Student: How does a nanobody grip a helical surface where acidic side chains sit right beside greasy ones?

Tutor: It has to cover the nonpolar groups without leaving charges stranded away from water. That is the problem posed by coenzyme PQQ synthesis protein D from Thermogemmatispora. Every structure and binding effect we discuss is inferred by computation, not observed.

Student: The target sequence is: MSTPGEDSFPPPKVLRPCLLPRARLEIDRLSQQPILLYPEGVMMLNETAAAILQLCNGEYTLADILRELANRYEASPEQLQADVYEYLCSLRDQNLVAWLE

The starting nanobody, numbered sequentially along its chain, is: QVQLQESGGGLVQAGGSLRLSCAASGGTVSTYAMGWFRQAPGKEREFVAASGRYSGATYYADSVRGRFTISRDNAKNTVYLEMNSLKPEDTAVYYCAAGVNPFRLDSGGTADDFWGQGTQVTVSS

Predicted complex (target, then binder):
Amino acid sequence: MSTPGEDSFPPPKVLRPCLLPRARLEIDRLSQQPILLYPEGVMMLNETAAAILQLCNGEYTLADILRELANRYEASPEQLQADVYEYLCSLRDQNLVAWLE
Amino acid sequence: QVQLQESGGGLVQAGGSLRLSCAASGGTVSTYAMGWFRQAPGKEREFVAASGRYSGATYYADSVRGRFTISRDNAKNTVYLEMNSLKPEDTAVYYCAAGVNPFRLDSGGTADDFWGQGTQVTVSS
Repeated sequence: MSTPGEDSFPPPKVLRPCLLPRARLEIDRLSQQPILLYPEGVMMLNETAAAILQLCNGEYTLADILRELANRYEASPEQLQADVYEYLCSLRDQNLVAWLE
Repeated sequence: QVQLQESGGGLVQAGGSLRLSCAASGGTVSTYAMGWFRQAPGKEREFVAASGRYSGATYYADSVRGRFTISRDNAKNTVYLEMNSLKPEDTAVYYCAAGVNPFRLDSGGTADDFWGQGTQVTVSS
């Protein structure tokens, strides 16, 4: 897996991350924290992860997602790209997110 | 194996400011995502702020956004948390952590993460 600087990532305008139907975003009633529900269990999410996954609807490109997050965090899309891509890859490896091109 | 030591905690009045430092030894902060977490009595450890390892991007919990600033000084192998406009609800033990990715951190941490021992911040009304 390659995660070096900006030039080694797939072009953000090509990829459209999509939360797979087996996974669902919710607010846990007990902890009031955002969670991702799927058949094998529950993943507790921090605020940033939840914000990313709310945008993973198959309609937004990674570039669109990075732009929206950049406004929230006062950072450029380039500054966010490696961390966001690496996180989404980890979810794809768990069969929770897919790439549409 | 990286070891982390926090400093700079203390007692401060509401509305005040405080700067925490996290000095690293046995490893280099530039090779990690670095973060600050806090734990108030009787509560779970919660995410406060993180700095990504690739581009210097910074990430904040909603409760501290606009008031806290995380930064790095790679030459000093140190990470900082500047805390402004402090509130009594910011009272907690603050922990520095070095790990893989700020978005993968659950409230409990993992075996691959490295944590400091914590520094107490108390904000009086």

How do they meet?

Tutor: The binder's CDR3 sets Phe103 among target Thr48, Ile52, Asp83, Val84 and Tyr87. From CDR2, Arg53 forms a salt bridge with target Glu86, and framework Asp62 forms another with target Arg72.

Student: What does S55T do? In CDR2, Ser55 rests against target Gln79 and hydrogen-bonds to its backbone.

Tutor: The mutant underperforms the start in silico, with no reliable binding mode. Threonine keeps the hydroxyl, so its extra methyl may be awkward for this loop.

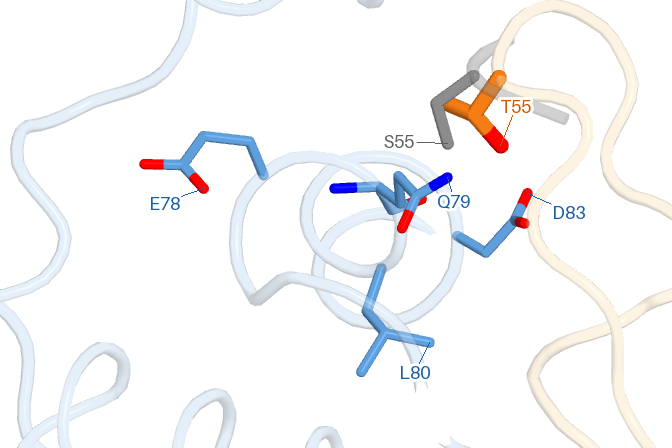
S55T is overlaid on the earlier pose near target Gln79 and Asp83, with the old side chain gray, the new one orange and target residues blue. Dashes in these pictures mark polar contacts in a single prediction; a bond that most other predictions lack is treated as absent in the text.

Student: And Y54E+T58R+F103N? In CDR2, Tyr54 lies against target Thr3 and Ala82, and Thr58 grazes target Tyr73. Phe103 has the contacts you described.

Tutor: This underperforms too, and its placement is uncertain. Asparagine may be too polar for that patch, and glutamate could repel target Glu86, but the effects are inseparable.

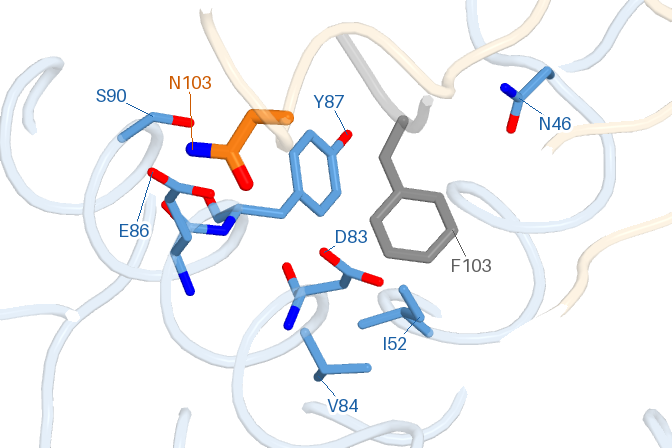
F103N is overlaid on the earlier pose among target Ile52, Val84 and Tyr87.

Student: What about F103G alone, removing the ring that meets target Ile52 and Tyr87?

Tutor: In silico it underperforms, with no dependable pose. Glycine probably leaves the nonpolar patch uncovered and loosens the loop.

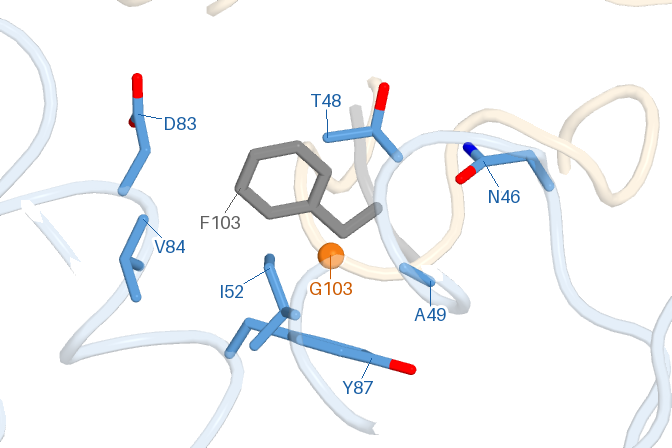
F103G is overlaid on the earlier pose beside target Thr48, Ile52 and Tyr87.

Student: Suppose Y54I replaces the ring next to target Thr3 and Ala82?

Tutor: The mutant underperforms, and no convincing complex emerges. Isoleucine offers neither tyrosine's reach nor a polar tip, which may matter so near the target's acids.

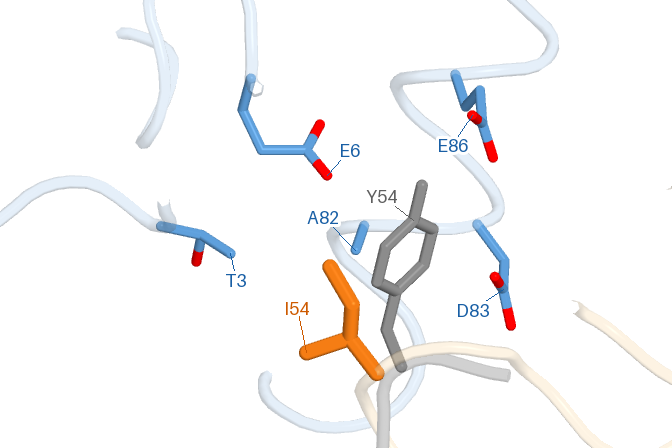
Y54I is shown with target Thr3, Ala82 and Glu86.

Student: How about A57L+P102V+L105Y? Ala57 in CDR2 touches target Gln79. In CDR3, Pro102's backbone hydrogen-bonds to target Asn46, which Leu105 just brushes.

Tutor: Together they underperform in silico, leaving the pose unresolved. Losing proline's rigidity could unsettle CDR3, though either larger side chain might also crowd the interface.

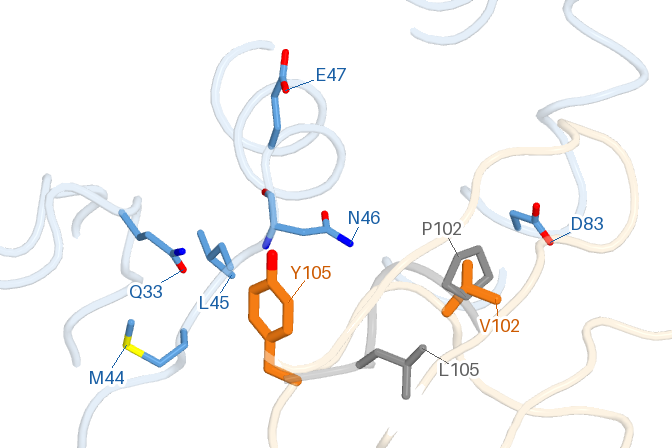
L105Y and P102V are shown near target Met44, Asn46 and Asp83.

Student: Asn101 in CDR3 hydrogen-bonds to target Glu86 and the backbone of target Asp83. What happens with N101E?

Tutor: It underperforms, without a trustworthy pose. A hydrogen-bond donor becomes a negative charge beside two acids, so repulsion is a likely cause.

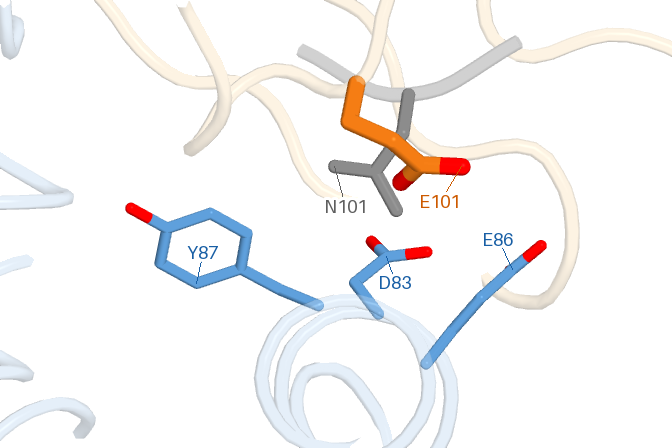
N101E is shown with target Asp83, Glu86 and Tyr87.

Student: Take S55R+Y59V+D106N. Ser55 bonds to target Gln79, CDR2's Tyr59 leans on target Leu80 and hydrogen-bonds to Asp83, and CDR3's Asp106 skims target Met44.

Tutor: The start stays ahead, as this mutant underperforms and cannot be placed reliably. Valine lacks tyrosine's length and hydroxyl, one plausible cost among several.

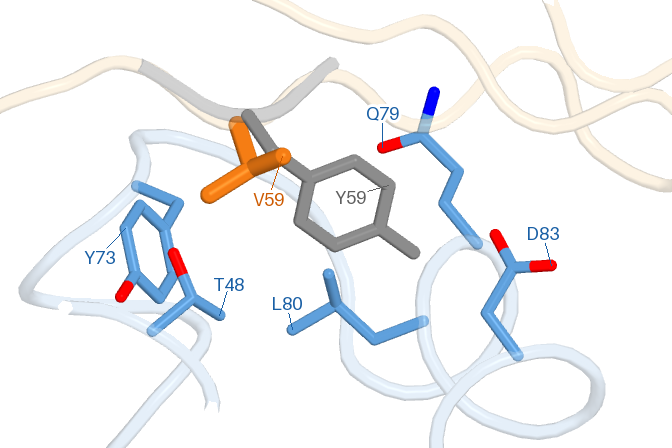
Y59V is overlaid on the earlier pose near target Tyr73, Leu80 and Asp83.

Student: And V100Y+N101W+F103M, all in CDR3? Val100 hardly reaches target Glu86, Asn101 bonds to it and to Asp83, and Phe103 covers the nonpolar patch.

Tutor: That combination underperforms in silico, and its pose is uncertain. Two new aromatics may overcrowd the loop, and Asn101's amide is gone. It gives no verdict on any single substitution.

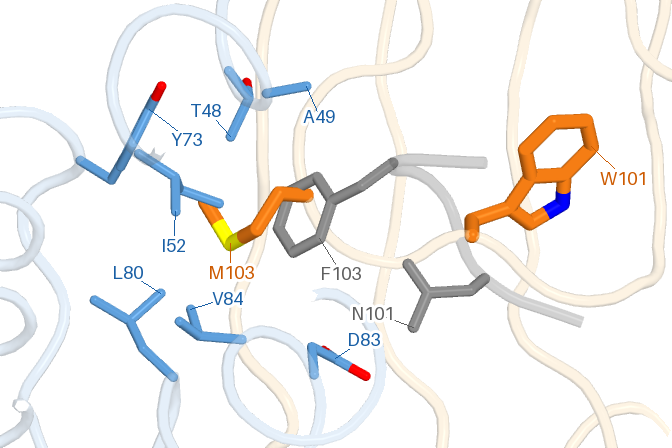
F103M and N101W are overlaid on the earlier pose near target Thr48, Ile52 and Asp83.

Student: What of Y54R+F103M+G109D? Tyr54 meets target Thr3 and Ala82, Phe103 sits by target Ile52 and Tyr87, and Gly109 in CDR3 has no steady partner.

Tutor: It outperforms the start in silico by a wide margin and becomes the current lead. Arg54 forms a salt bridge with target Glu86. Met103 contacts target Thr48, Ala49, Ile52, Asp83 and Tyr87, while Asp109 makes no steady contact. Elsewhere, the binder's Tyr59 gains target Thr48, and framework Glu44 and Arg45 reach target Ser31 and Gln33. Better charge pairing and a flexible nonpolar side chain may both help, but neither is isolated.

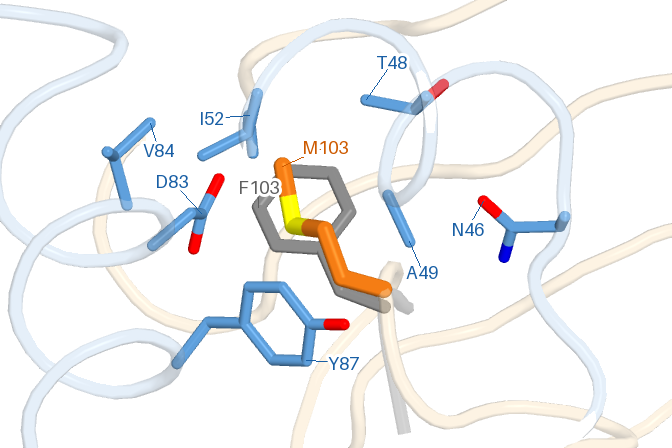
F103M is shown among target Thr48, Ala49, Ile52 and Tyr87.

Student: From that lead, what does Y59N+D106T+S107K do? Tyr59 now lies against target Thr48, Tyr73, Leu80 and Asp83, bonding to the last. Asp106 grazes target Met44, and CDR3's Ser107 makes a backbone-to-backbone hydrogen bond with it.

Tutor: It underperforms heavily, with no credible pose. Asparagine probably cannot span the ring's contacts, and the other substitutions may disturb the backbone pairing.

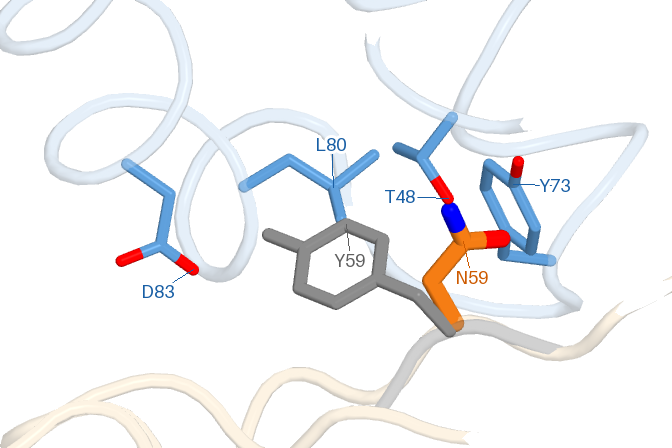
Y59N is overlaid on the earlier pose among target Thr48, Tyr73, Leu80 and Asp83.

Student: And R54I+M103F+R104K? Arg54 pairs with target Glu86 and Met103 covers the patch around target Ile52. Arg104 in CDR3 rests on target Tyr87 and Ser90, hydrogen-bonding to the serine.

Tutor: In silico it underperforms the current lead by far. Ile54 touches target Ala82 and Glu86 but cannot form a salt bridge, and Lys104 keeps only Tyr87. Phe103 holds methionine's contacts and adds target Val84. The binder also loses Tyr59's contact with Thr48 and Ser107's bond to Met44. Lost polar pairing may outweigh the extra packing.

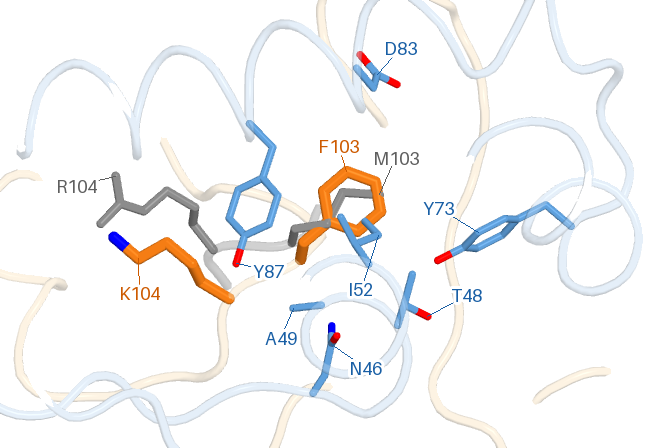
M103F and R104K are shown near target Thr48, Ile52 and Tyr87.

Student: How does Y59K+V100S+D106Q fare? Tyr59 spans target Thr48 to Asp83, while Val100 and Asp106 only brush target Glu86 and Met44.

Tutor: It underperforms sharply and has no settled pose. Lysine could in principle pair with Asp83, but it lacks a flat ring. Every mutant replacing Tyr59 has lost ground, though always alongside other substitutions.

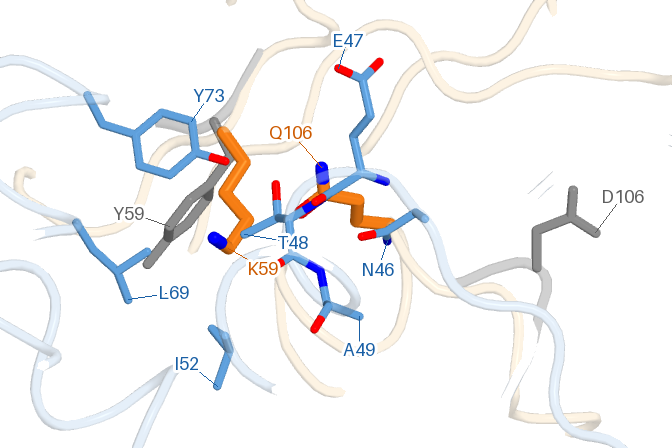
Y59K and D106Q are overlaid on the earlier pose near target Asn46, Thr48 and Tyr73.

Student: What about S55T in the current lead, where Ser55 only lightly touches target Gln79 and Asp83?

Tutor: The mutant underperforms by a large margin in silico. Yet Thr55 nestles against Gln79 and hydrogen-bonds to its backbone, so the contacts don't explain the loss. Both backgrounds disfavor threonine, perhaps because of its branching.

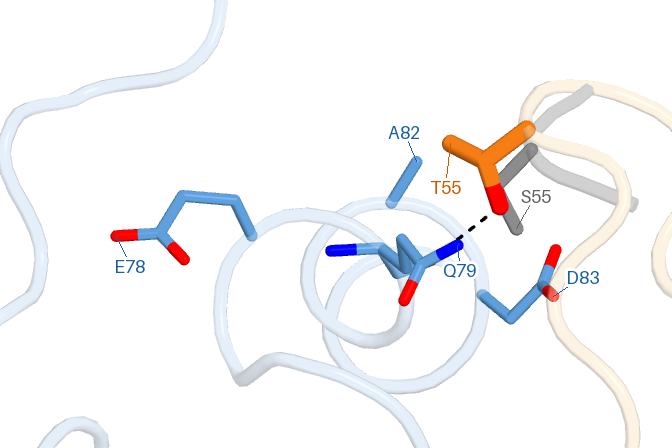
S55T is shown with target Gln79, Ala82 and Asp83.

Student: And V100T, where the valine makes only glancing contact with target Glu86?

Tutor: It outperforms the current lead in silico and takes its place. Thr100 has no steady target contact, though the binder's Asp109 now meets target Met43. Threonine keeps valine's shape while adding a hydroxyl, which might help CDR3 settle, but the contacts leave the cause open.

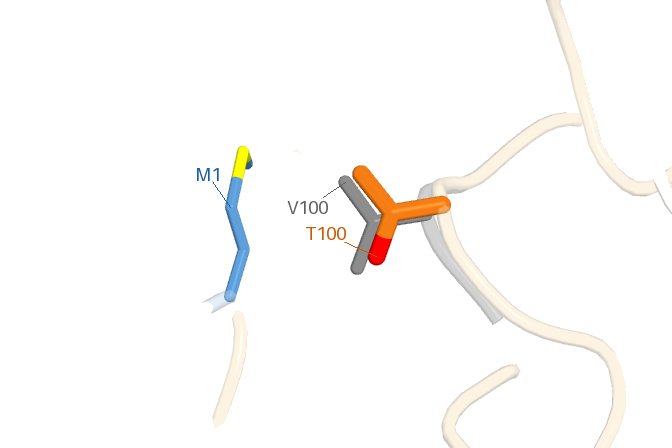
V100T is shown with target Met1.

Student: What does G52S+A57G+S107A do to that lead? In CDR2, Gly52 skims target Asp83, and Ala57 skims target Gln79, Leu80 and Asp83. Ser107 pairs with target Met44 through its backbone.

Tutor: These small substitutions underperform badly, and no reliable complex is predicted. Alanine could keep the backbone bond, so altered loop shape is a possible explanation.

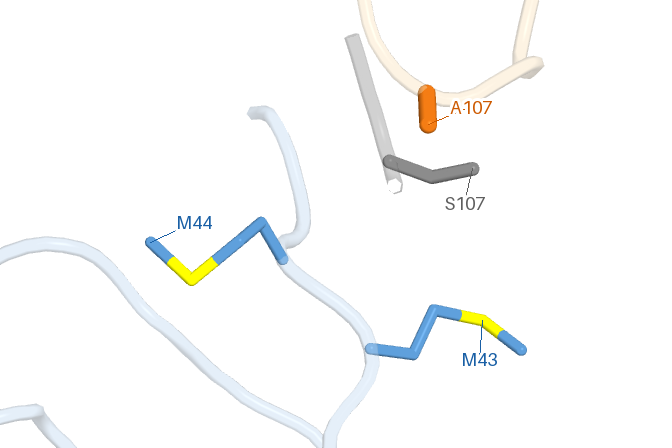
S107A is shown beside target Met43 and Met44.

Student: And P102G+L105I+D106E? Pro102 bonds to target Asn46 through its backbone and touches Asp83, Leu105 has no steady contact, and Asp106 grazes target Met44.

Tutor: The mutant greatly underperforms in silico, its pose undetermined. Glycine may loosen the turn presenting Met103, although its effect is not isolated.

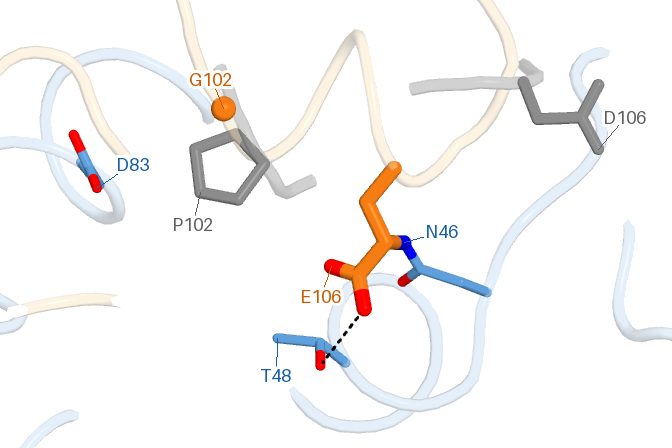
P102G and D106E are shown near target Asn46, Thr48 and Asp83.

Student: Which design comes out best overall?

Tutor: The one carrying Y54R+V100T+F103M+G109D, which far outperforms the start in silico and has a confidently predicted interface.

Its sequence is: QVQLQESGGGLVQAGGSLRLSCAASGGTVSTYAMGWFRQAPGKEREFVAASGRRSGATYYADSVRGRFTISRDNAKNTVYLEMNSLKPEDTAVYYCAAGTNPMRLDSGDTADDFWGQGTQVTVSS

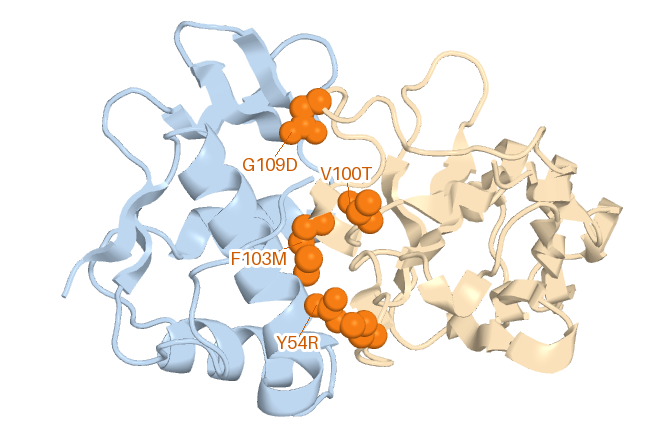
The final complex shows the target in pale blue, the binder in pale orange and side chains differing from the start as orange spheres.

Student: So what does this target want from a binder?

Tutor: The predictions favor a sizeable nonpolar side chain at binder position 103, covering target Thr48, Ala49, Ile52 and Tyr87. The best design uses methionine. They favor arginines at 53 and 54 facing target Glu86, and Tyr59 lying across target Thr48 and Leu80 while bonding to Asp83. Serine suits position 55, asparagine 101 and threonine 100.

Around that core, the modelled interface keeps binder Asp62 paired with target Arg72, Arg104 against Tyr87 and Ser90, and backbone bonds from Pro102 and Ser107 to Asn46 and Met44.

The predictions disfavor an acid at 101, glycine at 103, threonine at 55 and isoleucine at 54. Replacing Tyr59 or Pro102 also looks risky, though that evidence comes only from combined substitutions.